Q: Which surface of the target does this binder cover? The target is the C-terminal domain-containing protein TnsD of transposon Tn7, from Gammaproteobacteria, and the binder is a 67-residue miniprotein.
Target: MHGIKLNLKPKQLNENLKQRIIRLARLGVHRLRISQVCRIGIGSIEQVIASVSGLVEWRKQCHWESKRRCYRVQVQRYRQRCPDALRRDIKADCNAAFFWLYMNDSDWLELALPPPTAARVRR
Starting binder: DEAELRIIEIAEKLLLLAENPEKFSEEERREIIREGKEIASSPNFFEAAQSIGNDGVIFPILIEALQ

Folding the sequences together gives this model.
Amino acid sequence: MHGIKLNLKPKQLNENLKQRIIRLARLGVHRLRISQVCRIGIGSIEQVIASVSGLVEWRKQCHWESKRRCYRVQVQRYRQRCPDALRRDIKADCNAAFFWLYMNDSDWLELALPPPTAARVRR
Amino acid sequence: DEAELRIIEIAEKLLLLAENPEKFSEEERREIIREGKEIASSPNFFEAAQSIGNDGVIFPILIEALQ
Repeated sequence: MHGIKLNLKPKQLNENLKQRIIRLARLGVHRLRISQVCRIGIGSIEQVIASVSGLVEWRKQCHWESKRRCYRVQVQRYRQRCPDALRRDIKADCNAAFFWLYMNDSDWLELALPPPTAARVRR
Repeated sequence: DEAELRIIEIAEKLLLLAENPEKFSEEERREIIREGKEIASSPNFFEAAQSIGNDGVIFPILIEALQ
């Protein structure tokens, strides 16, 4: 019984493949996934991305916006499930989302959280 | 996995359409937009988009821009 062994060597980079890498990169697709889809080594993916003016900065903005949306949704879904939850419950049960939003999107987080405990508000 | 590949394929088509509209017929454009709306509305879109690395956040923005 003969096994068939796939050739796992990356494809050579041509202009069509380079343009596909750029398209996927502009869509925010993770470098590892681009490497798998295009069968190009991750070092070449990084070089192509770096060669396009503004693309690194664009990807950083896309990734930041993606995290913001993901974490905002987690907090919103938690409050829908648990409408009586206190800030400490959200902090404990949505820990990663809470701390990321606290550090990076605090104005939104403050509006999205239930008010502080009554002792802080009753002045 | 199959949902992830479809998301990548449709997102790529939407980007090509946005940047090269003259290369697509009216029928092709309508079909690409229809497919994009279908995927963006699926119940697991957010989770599937996240699994391709960075959630494909630009995808809904592209659909909106092509309206």

A: It covers a strongly basic surface with greasy spots in it. Target arginines R20, R23, R26, R33, R69 and R77 ring the site, with L27 and W58 among them and H30 in a nearby loop. Binder helix 1 brings acids, E4 to target R33, E12 to R20 and R23, E19 to R26, while A11, L15 and L16 pack between them. Helix 3, the loop after it and helix 4 cover the rest. All of this, poses and outcomes alike, is computed; no binding has been measured.

Q: Round 1 makes four swaps: L16F in helix 1, S51A in helix 3, G53K in the loop and G56N at the start of helix 4. L16 packs on target R23, S51 lightly touches R33, G53 grazes H30, and G56 has no lasting contact. What happens?

A: The set is predicted to destabilize the complex severely, so the reference stays as it is. The model no longer places the binder reliably, which leaves no new contacts to read. One possible factor is K53, which adds positive charge to an already basic surface, but the four swaps can't be separated.

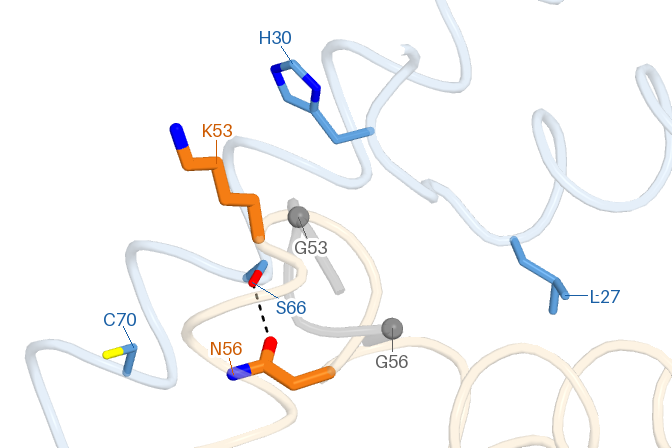
Close-up of G56N and G53K, old side chains gray and new ones orange, with target residues L27, H30, S66 and C70 in blue. Each close-up shows one of several predicted models, with close polar atoms joined by dashes; some don't hold up in repeat predictions, and the text doesn't count them.

Q: Round 2 is L16I alone. The leucine packs on target R23. Does its isomer behave differently?

A: Hardly: predicted affinity is about unchanged, and the reference keeps L16. I16 packs on the same arginine, probably because the two side chains match in size and greasiness.

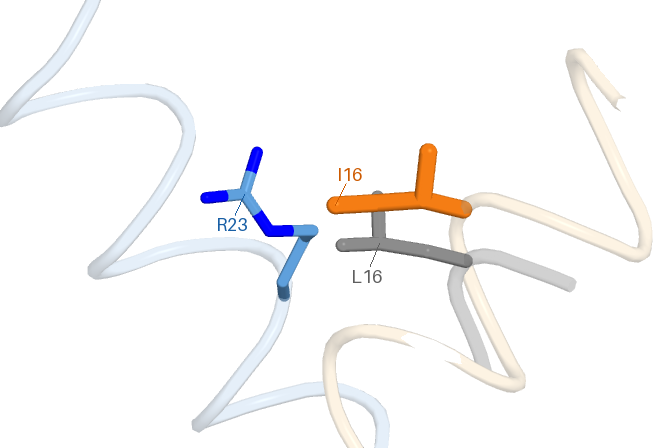
Close-up of L16I beside target residue R23.

Q: Round 3 puts two aromatics into helix 1, I8Y and L16W. I8 only brushes target L24, R33 and V37, while L16 packs on R23. How does the pair do?

A: It is far inferior by the score, and the reference is retained. No dependable pose survives. Both new side chains are much bulkier than the old ones, so crowding is a fair guess, though neither swap is tested alone here.

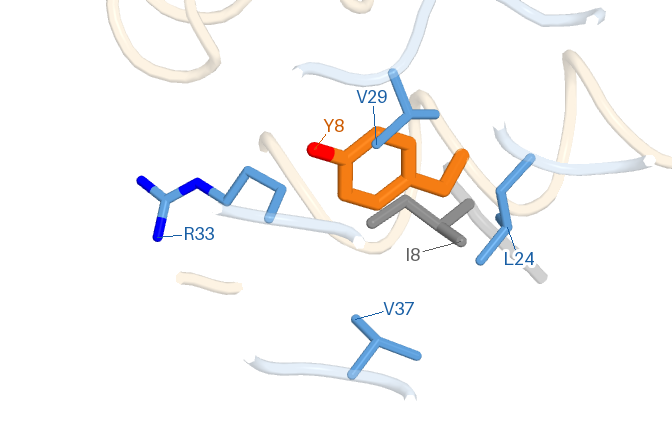
Close-up of I8Y with target residues L24, V29, R33 and V37.

Q: Round 4 combines F46N in helix 3, N54H in the loop, and G56V and P60S in helix 4. F46 packs on target R69, N54 lightly touches G28 and H30, G56 touches nothing steadily, and P60 sits near R69. What is the verdict?

A: This set is predicted to stabilize the complex, and all four swaps enter the reference. The H54 side chain hydrogen-bonds to the backbone of target L27 and packs on that residue, while the binder's backbone at 54 bonds to S66. N46 lightly touches C70 and V73, V56 comes near R69, and S60 touches nothing steadily. Elsewhere, I8 now packs on V29 and I52 on R33, but E47 loses its salt bridge with R77 and D55 its packing on S66. Histidine can both pack and hydrogen-bond, which may help, but the gain belongs to the group.

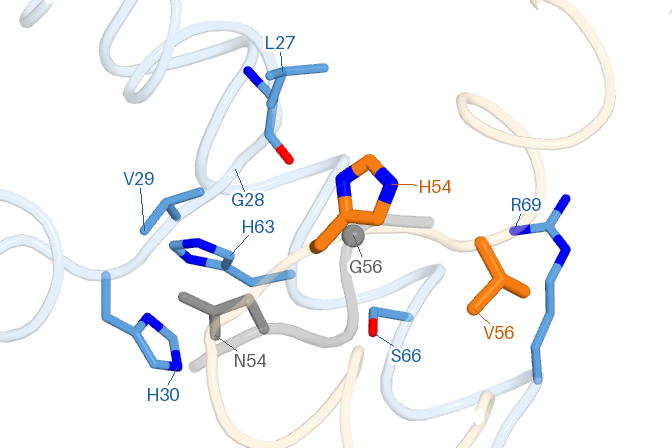
Close-up of N54H and G56V with target residues L27, G28, V29, H30, H63, S66 and R69.

Q: Round 5 pairs L16F with I58V in helix 4. L16 packs on target R23 and I58 on W58. Does the interface tolerate both?

A: Predicted affinity decreases sharply, and neither swap is kept. Yet F16 still packs on R23 and V58 on W58, and D55 even gains a backbone-to-backbone hydrogen bond with L27 and packing on C62. The contacts don't explain the loss.

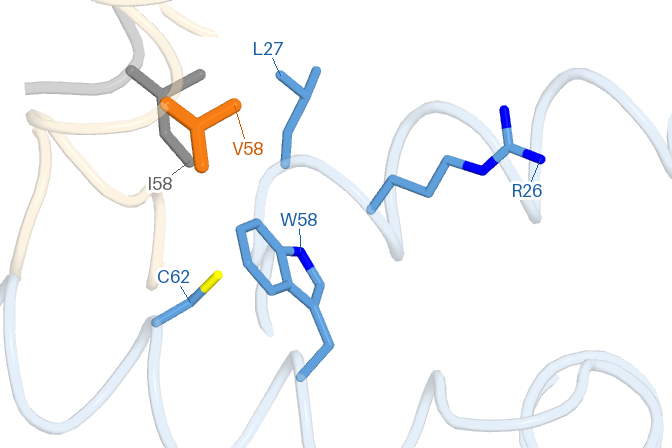
Close-up of I58V with target residues R26, L27, W58 and C62.

Q: Round 6 is S51E alone, in helix 3. S51 makes only slight contact with target H30. What does an acid do there?

A: Very little: the score is level with the reference, which keeps S51. E51 lies near H30 and R33 without a firm contact to either, and D55 picks up packing on C62. An acid should suit a basic surface, but here it seems to find no solid partner.

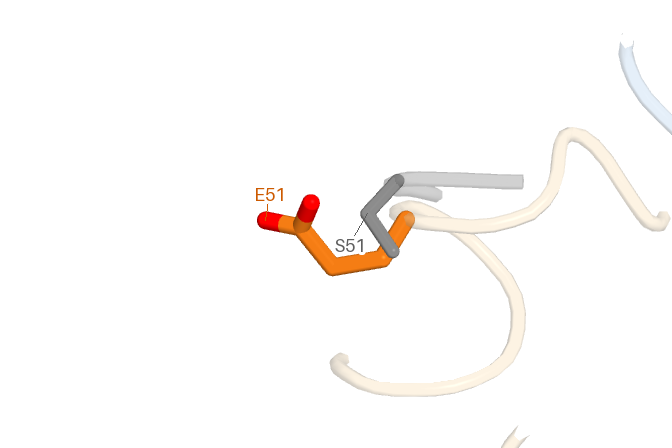
Close-up of S51E, with no target residue near enough to be drawn.

Q: Round 7 swaps E12P, L16Y and E19I in helix 1 and E47F in helix 3. E12 packs on target R20, R23 and L24 and forms salt bridges with both arginines; L16 packs on R23, E19 pairs with R26, and E47 lightly touches C70. What follows?

A: The complex is predicted to be strongly destabilized, and the reference doesn't change. The binder loses any trustworthy placement. Proline disrupts the middle of a helix, a likely contributor, but two other acids and L16 change as well, so the blame stays shared.

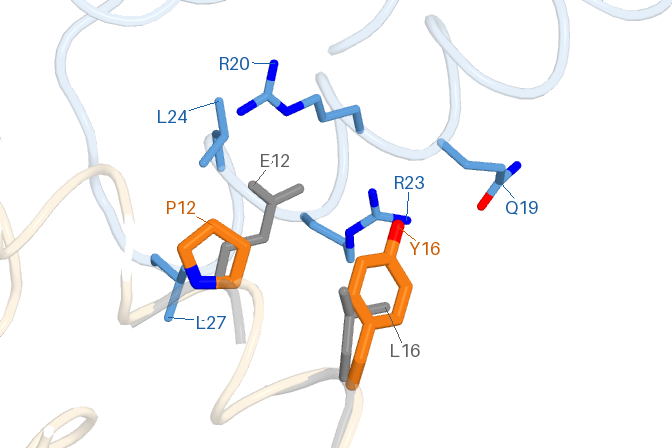
Close-up of E12P and L16Y, laid onto the earlier design's pose, with target residues Q19, R20, R23, L24 and L27.

Q: Round 8 joins E9N to L16I, both in helix 1. E9 has no lasting target contact; L16 packs on target R23. Does the pair matter?

A: It is superior by the score, and N9 and I16 join the reference. I16 still packs on R23 and N9 touches nothing steadily, so the contacts give no reason for the gain. L16I alone made no real difference in the starting design, but that doesn't prove E9N is responsible in this one.

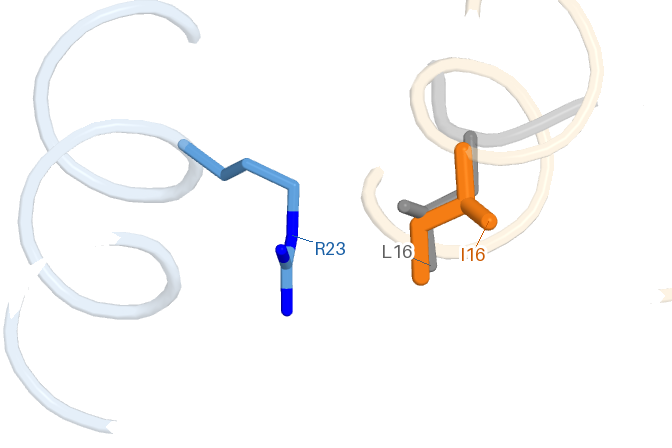
Close-up of L16I beside target residue R23, in the round that also carries E9N.

Q: Round 9 replaces two acids with aromatics: E47W in helix 3 and D55Y in the loop. E47 packs on target C70, and D55 holds a salt bridge with R69. What is the result?

A: Predicted affinity drops heavily, and both acids stay. W47 packs on C70 and Q74, and Y55 on L27 and V29, so new packing does form. Position 50 gains a backbone hydrogen bond to H30, but H54 gives up its side-chain bond to the L27 backbone. Losing the D55 charge opposite R69 probably costs more than the added packing returns.

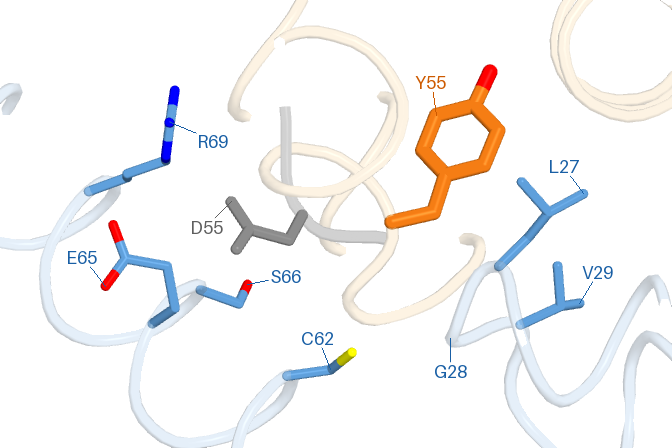
Close-up of D55Y with target residues L27, G28, V29, C62, E65, S66 and R69.

Q: Round 10 tries I8E and L15K in helix 1, Q50N in helix 3 and D55H in the loop. I8 packs on target V29, L15 on R23 and L27, Q50 on S66, K67 and C70, and D55 pairs with R69. How does it fare?

A: It is far inferior by the score, leaving the reference intact. No reliable pose remains. K15 would put a positive charge where a greasy side chain met R23, a plausible source of repulsion, though any of the four could contribute.

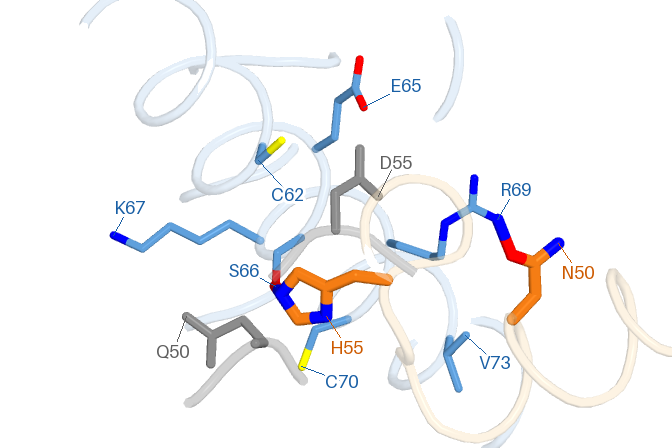
Close-up of D55H and Q50N with target residues C62, E65, S66, K67, R69, C70 and V73.

Q: Round 11 makes Q50Y in helix 3 and S60R in helix 4. Q50 packs on target S66, K67 and C70; S60 has no steady contact. What changes?

A: The pair is predicted to stabilize the complex, and Y50 and R60 enter the reference. Y50 packs on the same three residues, R60 touches nothing steadily, and the G53 backbone gains a hydrogen bond to H30. Tyrosine's larger aromatic surface may pack better than glutamine, but the two swaps aren't separated.

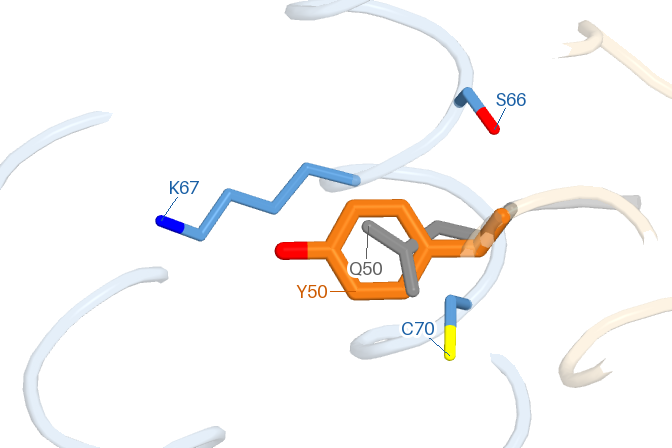
Close-up of Q50Y with target residues S66, K67 and C70.

Q: Round 12 swaps L15Y, I52Y, H54T and D55R. L15 packs on target R23, R26 and L27; I52 packs on R33 and shares a backbone-to-backbone hydrogen bond with H30; H54 bonds to and packs on L27; D55 pairs with R69. What does the model say?

A: The complex is predicted to be far less stable, and none of the four is adopted. Y15 keeps its neighbours, but Y52 and R55 have no steady contact and T54 only skims the loop. E19 also loses its bridge to R26, although E47 regains one with R77. Reversing the charge at 55 removes the attraction to R69, a likely part of the loss.

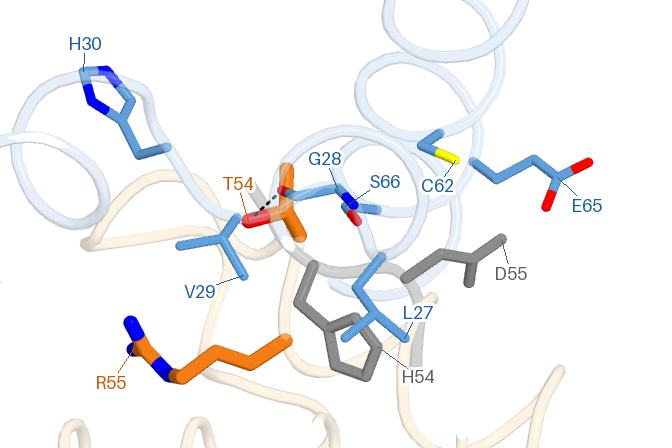
Close-up of H54T and D55R with target residues L27, G28, V29, H30, C62, E65 and S66.

Q: Round 13 takes E4D and L5R in helix 1, P43E in the loop before helix 3, and E47R in helix 3. E4 pairs with target R33, L5 lightly touches V37, the P43 backbone bonds to R77, and E47 packs on C70. Does it hold?

A: It scores far below the reference, which stays put. D4 keeps the salt bridge with R33, but R5 now sits near that same arginine, E43 loses the bond to R77, and R47 touches nothing steadily. Extra positive charge on a basic surface is the likeliest common thread.

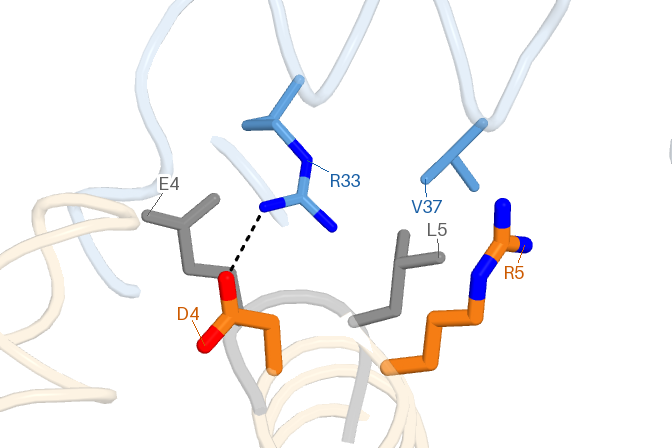
Close-up of E4D and L5R with target residues R33 and V37.

Q: Round 14 combines N20E in the loop after helix 1 with N46R, Y50W and I52V in helix 3. N20 has no steady contact, N46 packs on target V73, Y50 on S66, K67 and C70, and I52 on R33, with its backbone bonded to H30. Where does it land?

A: It is inferior by the score, plainly though not drastically, and the reference remains. W50 and V52 keep their predecessors' contacts, and E20 adds none. R46 sits close to R77, like charge facing like, which probably hurts. The backbone bonds from P43 to R77 and from G53 to H30 disappear, as does E47's packing on C70.

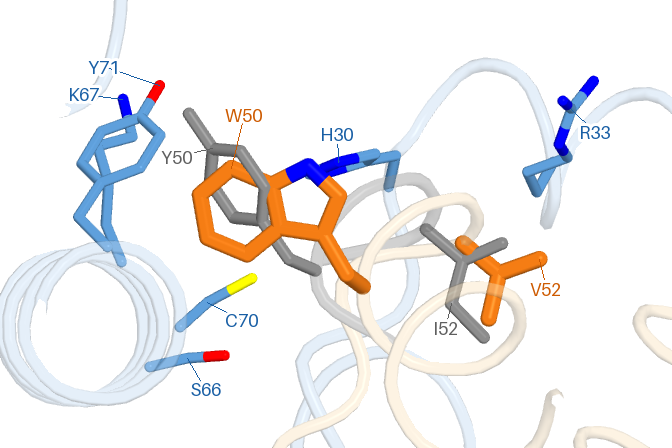
Close-up of Y50W and I52V with target residues H30, R33, S66, K67, C70 and Y71.

Q: Round 15 keeps only N20E and N46R from that set, against the same reference. Again N20 touches nothing steadily and N46 packs on target V73. Does the smaller set behave differently?

A: Predicted affinity still decreases, so N20 and N46 stay. The two swaps are enough for a loss without Y50W or I52V. R46 packs on V73 but again lies near the like-charged R77, the probable problem, and the same three contacts elsewhere vanish.

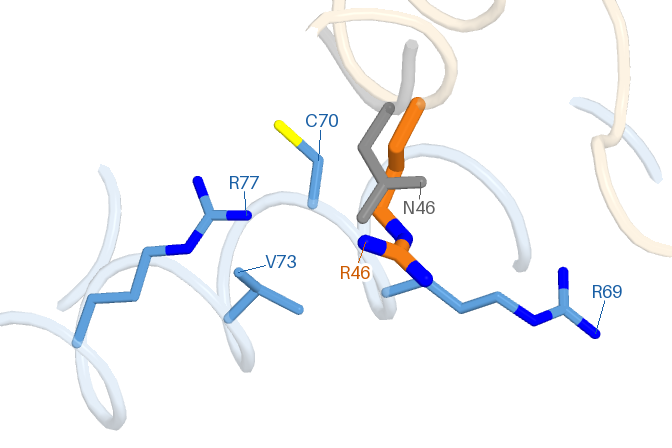
Close-up of N46R with target residues R69, C70, V73 and R77.

Q: Round 16 is N46I alone, in helix 3, where N46 packs on target V73. What does a greasy side chain do there?

A: It is predicted to stabilize the complex, and I46 enters the reference. It packs on R69, C70 and V73, and E47 regains its salt bridge with R77. Isoleucine probably suits the greasy patch around C70 and V73 better than polar asparagine, and this time a single swap earns the credit.

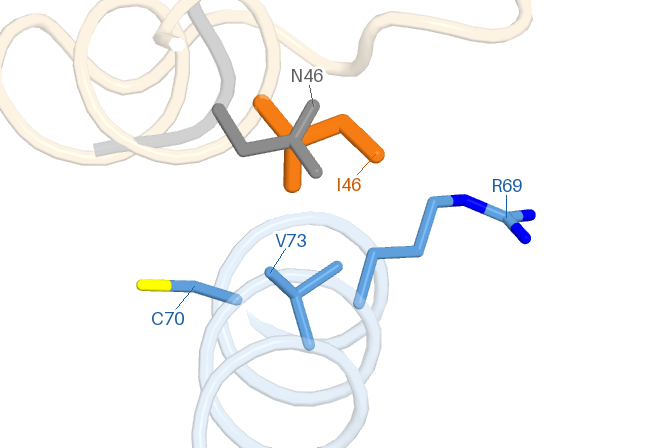
Close-up of N46I with target residues R69, C70 and V73.

Q: Which design comes out best overall?

A: The one carrying E9N, L16I, F46I, Q50Y, N54H, G56V and P60R relative to the start. It is predicted to be far superior to the starting binder, with a confidently modelled interface.
Final binder: DEAELRIINIAEKLLILAENPEKFSEEERREIIREGKEIASSPNFIEAAYSIGHDVVIFRILIEALQ

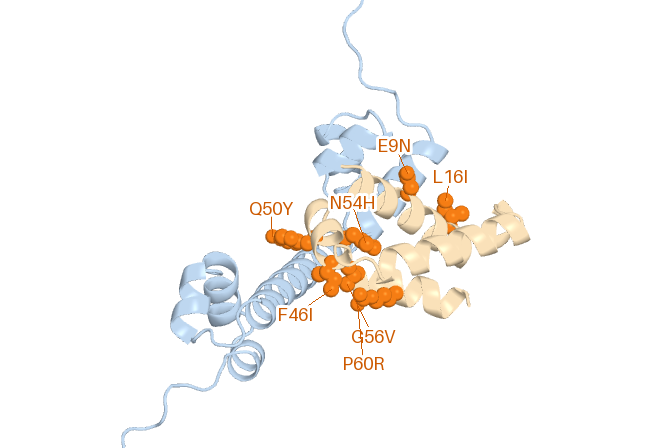
The whole final complex, target pale blue and binder pale orange, with the side chains that differ from the start as orange spheres.

Q: What does this target want from a binder?

A: The predictions favor acids set against its arginines: E4 for R33, E12 for R20 and R23, E19 for R26, E47 for R77 and D55 for R69. Every round that removes the acid at 12, 19, 47 or 55 loses heavily, though always with other swaps present. Between the acids, helix 1 favors modest greasy side chains at 8, 11, 15 and 16. Leucine and isoleucine look interchangeable at 16, while aromatics there appear only in losing sets. In helix 3, position 46 favors isoleucine over asparagine, the best-isolated lesson; tyrosine at 50 and isoleucine at 52 belong to the best design. Histidine at 54 reaches the L27 backbone, and I58 covers W58. What the predictions advise against is proline within helix 1 and new positive charge facing the arginines, as at 46, though R60, which makes no steady contact, is tolerated.